# Side-chain edits in a minibinder against a bacterial cyclase

Target, a bacterial cyclase or one domain of it: MPTFDFEFIVNAPLCVVQDFHRDTRALKLLTPPPTVVQLHKIEPLAEGSVSEFTLWVGPLPLKWRAVHHNVGPAGFTDVQESGPAKKWEHTHTFEIVNPESTRILEHIEFEHRRDFWGIVTRILFARPNLFAMFTYRKLVTRLRCTRKTISIHSQQR

Starting minibinder, 77 residues: MKIINVKDLEKLDMSYDEQYELYKNGEVLSVQKVKDENGKEVNALVIKYKGKYYLYGESKKSKKFKEHGVYEIPEDL

The predicted pose of the binder on its target:
């Protein structure tokens, strides 16, 4: 079963990292160009909450319905309920490094379909493409969480 | 100071939203290494909230999932 792992440290407290991820609209921010995200149904992050969206890779629409599981302070798992993969489970984990720094761990377990979509996902979820996607996500996450931390510290002075 | 084992503390039955409110509204005093329920050393936040002291940190692990837990710290620790 193919897996992908990616981790990085953010100079932000755990609560800032959690707040950033509680807004599931962050998907638009976290998806690198030229892929276009079309949101259809975005529920607040909670156990069993649903996100429905289409990822446009050029003219190719990838319709996706994700359900969230194991939602808690330490992270959550996005599970594809319907979409282009046979299986897609993406676990976000947040670890405490110190009061001002958090480690984010990304773990994906996935399987390709045996039809046309399996060809598509073998290309899109190739390790170089996943690495590029998560490098982009790292940069955006660091930028957003660092800006929020600075804002909080300014208000505490 | 000796490393606290969370098995020696009373784990509070808090929902995710209650835990979120605790660390959001509480004062994070420090991070402390503790032993989790599996005996592994992990970092936990020491939080002061409404006159009481809490440990907020990892409670349970699986291959896929981590949980955080909240434990009340006795005042004599």
């Amino acid at each position: 079963m193919p897996t992908f792992d990616f981790e990085f440290i953010v100079n932000a407290p755990l609560c800032v990292v959690q707040d950033f991820h509680r807004d599931t609209r962050a998907l638009k921010l976290l998806t690198p160009p030229p892929t276009v995200v079309q949101l259809h149904k975005i529920e607040p992050l909670a156990e069993g909450s649903v996100s429905e969206f289409t990822l446009w890779v050029g003219p190719l629409p990838l319709k996706w319905r994700a359900v969230h599981h194991n939602v808690g302070p330490a992270g959550f798992t996005d599970v594809q309920e319907s979409g282009p993969a046979k299986k897609w489970e993406h676990t976000h984990t947040f670890e405490i490094v110190n009061p001002e720094s958090t480690r984010i761990l990304e773990h994906i377990e996935f399987e390709h379909r045996r039809d046309f979509w399996g060809i598509v996902t073998r290309i899109l979820f190739a390790r170089p493409n996943l690495f590029a996607m998560f490098t982009y996500r790292k940069l955006v996450t660091r930028l957003r969480c660092t800006r929020k931390t600075i804002s909080i510290h300014s208000q505490q002075r | 100071m000796k490393i606290i084992n969370v098995k020696d503390l009373e784990k509070l039955d808090m929902s995710y939203d209650e835990q979120y409110e605790l660390y959001k509204n509480g004062e994070v005093l420090s991070v402390q290494k503790v032993k989790d329920e599996n005996g592994k050393e992990v970092n936990a936040l020491v939080i002061k909230y409404k006159g009481k002291y809490y440990l907020y940190g990892e409670s349970k692990k699986s291959k896929k999932f981590k949980e955080h837990g909240v434990y009340e710290i006795p005042e004599d620790l």

The target site combined a helical patch (L14, C15, Q18, D19 and R22), a loop from N70 to A74, and strands spanning G75 to T77 and T91 to N98, followed by P99. The binder's first helix faced the helical patch and the loop, while its strands lay mainly against the target's loop and strands. Every structure and outcome described here was computed, and none was measured.

Residues belong to the binder unless identified as the target's.

## 1. Candidate L45->F + Y56->E

The pair L45->F + Y56->E was predicted to destabilize the complex, so the starting design remained the current lead. L45, in strand 2, had rested against target I96, and Y56, in strand 3, against target L14 and P73. The candidate could not be placed reliably on the target. Extra bulk or a charge beside these nonpolar residues may have been responsible, but the edits were not separated.

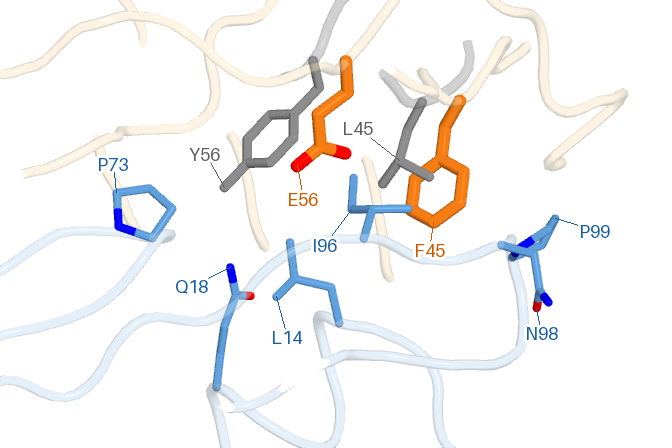
L45->F + Y56->E near target L14, Q18, P73 and I96, with old side chains gray, new ones orange and target residues blue. The close-ups each come from a single predicted structure, whose polar contacts are dashed; some don't hold up in repeat predictions, and the text doesn't count them.

## 2. Candidate K24->F + N43->L

K24->F + N43->L was inferior by the score and was dropped. K24, in the first helix, had formed a salt bridge with target D19, while N43, in strand 2, had hydrogen-bonded to the backbone of target I96 and V97. Neither new side chain can make such bonds, which may explain why no dependable binding arrangement emerged.

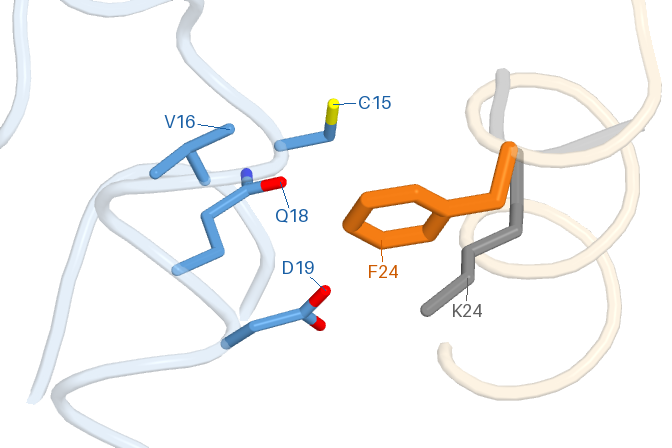
K24->F, overlaid on the earlier pose, near target C15, Q18 and D19.

## 3. Candidate F65->G

F65->G left the modelled interface about as good as before and was not kept. The ring, in strand 4, had lain against target N70 and T77, whereas glycine only grazed target N70. K64 lost its salt bridge to target E89, but new backbone hydrogen bonds involving target C15, N70 and A74 may have offset the losses.

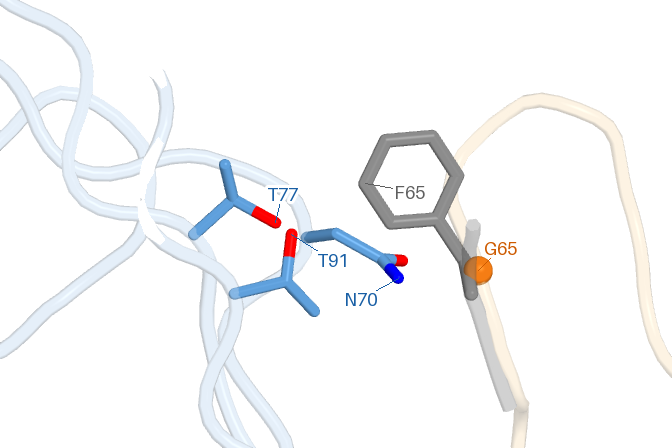
F65->G beside target N70, T77 and T91.

## 4. Candidate Q19->I

With Q19->I, predicted binding was essentially unchanged, and the current lead stood. Both side chains reached from the first helix to target P73, and Y23 added a contact with target L14. A more hydrophobic residue apparently offered little here.

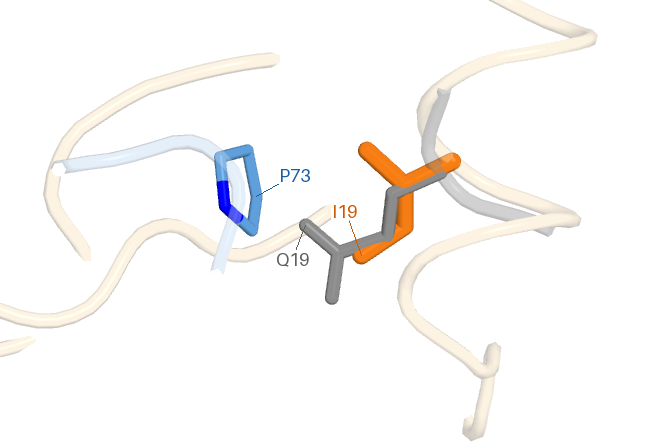
Q19->I beside target P73.

## 5. Candidate H68->Y

H68->Y improved the modelled interface greatly and gave a new current lead. Histidine, in strand 4, had touched target P73 and A74. Tyrosine kept those contacts, reached target L14 and I96, and hydrogen-bonded to the backbone of target F94. Y23 also gained hydrogen bonds to the backbone of target L14 and C15. The longer side chain probably suited this spot because its ring could cover nonpolar surface while its hydroxyl satisfied a backbone group.

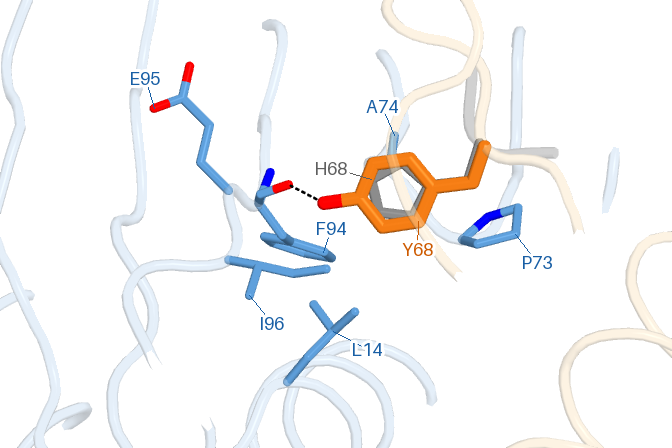
H68->Y among target L14, P73, A74, F94 and I96.

## 6. Candidate K66->F

The K66->F candidate was predicted to bind more tightly and became the current lead. Lysine, in strand 4, had lain along target T93 and E95, forming a salt bridge with the latter. Phenylalanine touched both and added target A74. Nonpolar packing seems to have outweighed the charge pair, as it can where water competes for charged groups.

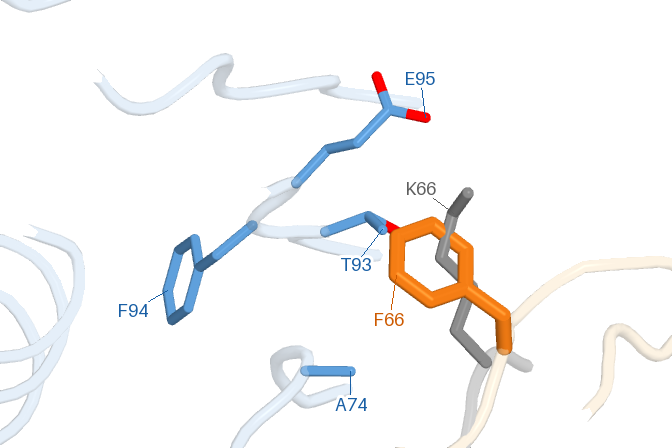
K66->F beside target A74, T93 and E95.

## 7. Candidate Y56->L

Y56->L was expected to hurt binding severely and was discarded. In the current lead, Y56 only brushed target L14, Q18, P73 and I96, yet leucine left the binder without a convincing placement. Such light contacts do not explain so large an effect.

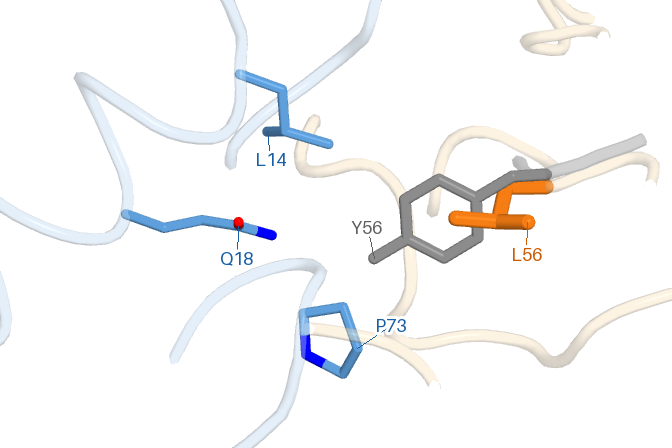
Y56->L, overlaid on the earlier pose, near target L14, Q18 and P73.

## 8. Candidate K2->E + E72->Q

By the score, K2->E + E72->Q was inferior to the current lead, which was retained. Neither position 2, in a loop, nor position 72, in strand 4, held a lasting target contact before or after. K64 lost its salt bridge to target E89, but the edited residues' own contacts offered no explanation.

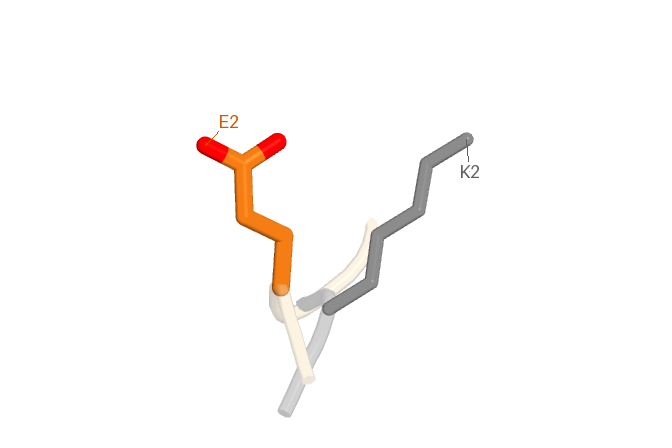
K2->E, with no target residue near enough to draw.

## 9. Candidate N43->Y + F66->V

N43->Y + F66->V was predicted to destabilize the complex strongly and was rejected. N43 had bonded to the backbone of target I96 and V97, and F66 had covered target A74, T93 and E95. The new complex was too uncertain to interpret. Tyrosine may have been too bulky for the asparagine's place, although a cost from valine could not be excluded.

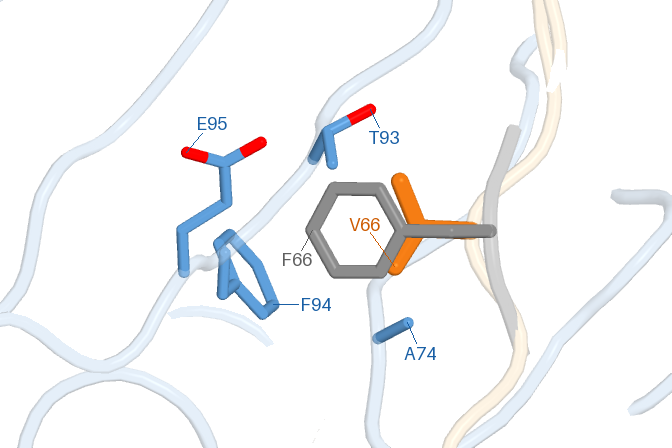
F66->V near target A74, T93 and E95.

## 10. Candidate Y16->E

The modelled interface deteriorated with Y16->E, and the edit was not carried forward. Tyrosine, in the first helix, had spread across target V71, G72 and P73. Glutamate retained only the proline contact, and Y20 lost its packing against target D19. A flexible, charged side chain was probably a poor substitute for a flat ring against this loop.

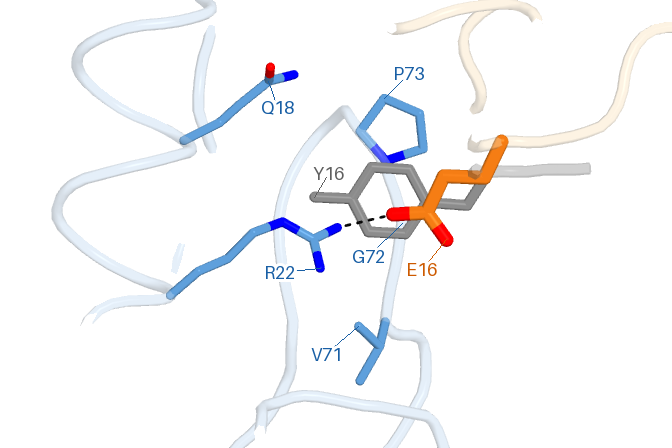
Y16->E near target R22, V71, G72 and P73.

## 11. Candidate Y16->L + N43->W

The candidate carrying Y16->L + N43->W was predicted to bind far more weakly and was set aside. It gave up both the ring against target V71 to P73 and the amide bonded to the backbone of target I96 and V97. No trustworthy pose resulted, and the loss could not be apportioned between the edits.

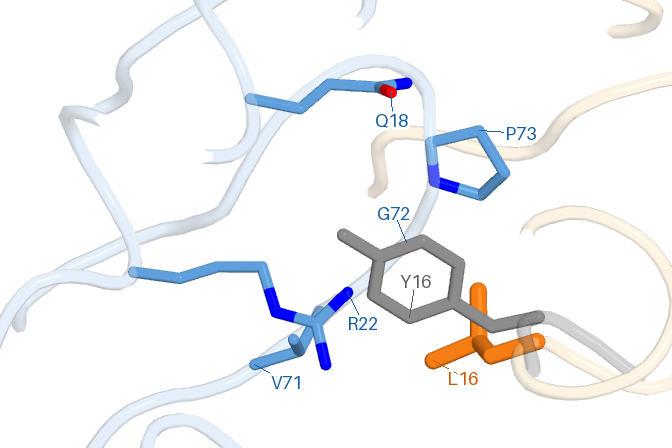
Y16->L, overlaid on the earlier pose, near target V71, G72 and P73.

## 12. Candidate Y23->H

Y23->H was predicted to stabilize the complex and joined the current lead. Histidine, in the first helix, still nestled against target L14 and C15, though it kept a backbone hydrogen bond only to the latter. D17 regained a salt bridge with target R22, and Y20 met target C15. The smaller ring may have let the helix settle more favorably.

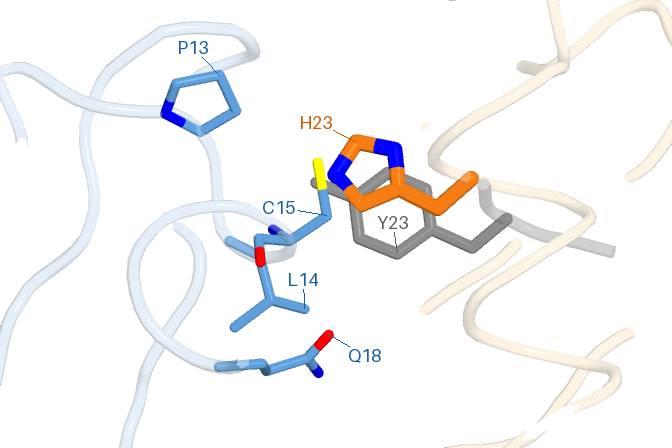
Y23->H beside target P13, L14, C15 and Q18.

## 13. Candidate Y20->S + F66->P

Y20->S + F66->P was superior by the score, and both edits entered the current lead. Y20, in the first helix, had contacted target C15 and hydrogen-bonded to target D19, which serine scarcely reached. Proline kept target A74 and T93 but lost target E95.

Elsewhere, K24 gained contact with target C15 and Y56 hydrogen-bonded to target Q18, while Y68 lost a bond to the backbone of target I96. The smaller residues perhaps allowed their neighbors a better fit, but neither edit could be credited alone.

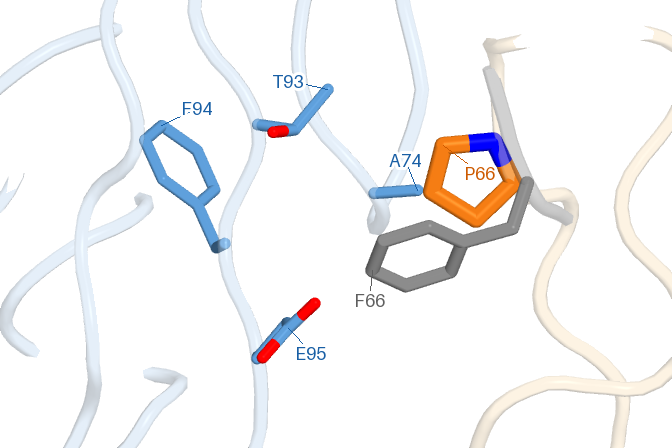
F66->P beside target A74, T93 and E95.

## 14. Candidate Y16->E

Applied to this current lead, Y16->E made the modelled interface deteriorate sharply and was rejected. Y16 now lay against target Q18, R22, G72 and P73. Glutamate held no stable contact, and the binder adopted a different pose. The heavier penalty than in candidate 10 suggested a greater reliance on the ring, which now bridged the target's helix and loop.

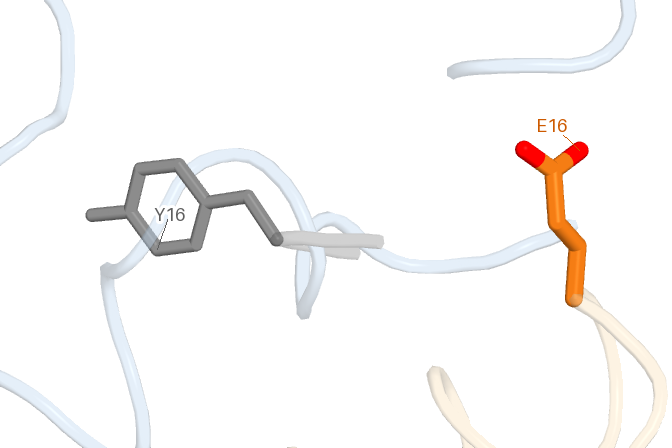
Y16->E, with the old binder overlaid on the new pose and no target residue near enough to draw.

## 15. Candidate Y16->D + Y56->S

Much weaker binding was predicted for Y16->D + Y56->S, so the current lead stayed. Aspartate merely skimmed target V71 to P73. Serine lost the tyrosine's contact with target L14 and hydrogen bond to target Q18, and only grazed target I96. The binder shifted, breaking the D17 salt bridge to target R22 and the packing of H23 and K24 against target C15. The short polar side chains probably could not fill the space left by the rings.

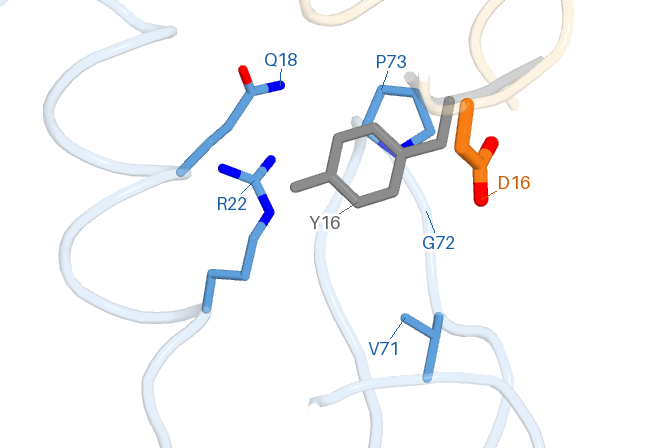
Y16->D near target Q18, R22, V71, G72 and P73.

## 16. Candidate Y16->L

Y16->L alone was far inferior by the score and was not adopted. Of the tyrosine's partners, leucine retained only target P73. D17 lost its salt bridge to target R22, and Y56 lost its hold on target L14 and Q18. Since acidic and aliphatic replacements both fared poorly, the position seemed to need tyrosine's reach and flat shape.

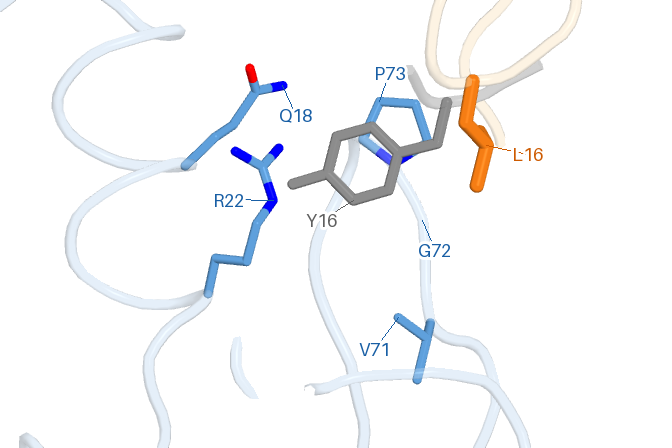
Y16->L near target Q18, R22, G72 and P73.

## The resulting design and the target's preferences

Candidate 13 was the best overall, far superior to the start by the score, with a confidently predicted interface. Its net edits were Y20->S + Y23->H + K66->P + H68->Y.

Final sequence: MKIINVKDLEKLDMSYDEQSELHKNGEVLSVQKVKDENGKEVNALVIKYKGKYYLYGESKKSKKFPEYGVYEIPEDL

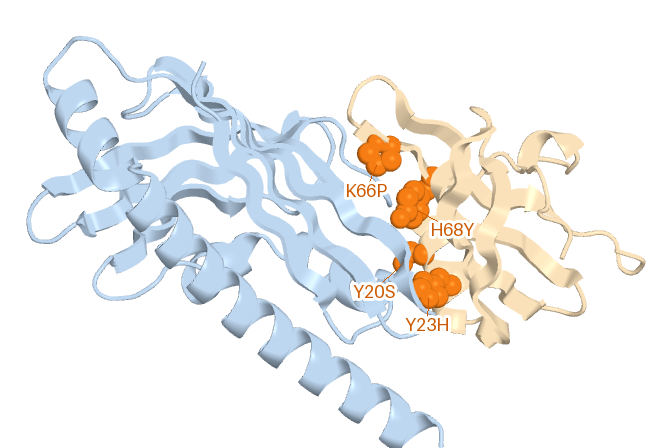
The final complex, with the target pale blue, the binder pale orange and side chains that differ from the start as orange spheres.

The predictions favored tyrosines at the heart of the interface: Y68 between target L14, P73, A74 and I96, bonded to the backbone of target F94; Y16 spanning target Q18, R22, G72 and P73; and Y56 beside target L14 and Q18. They also preferred histidine to tyrosine at position 23, against target L14 and C15. At position 66, facing target A74 and T93, they favored phenylalanine over lysine, and proline further still when paired with serine at position 20.

Around this core, the best model retained salt bridges from D17 and K24 to target R22 and D19, the N43 amide against the backbone of target I96, and nonpolar V31 and L45 against that same residue. Positions 19 and 65 tolerated the edits tried on the starting design. The predictions argued against replacing Y16 or Y56 with smaller or acidic residues and, on the less certain evidence of paired edits, against bulky hydrophobic residues at position 43.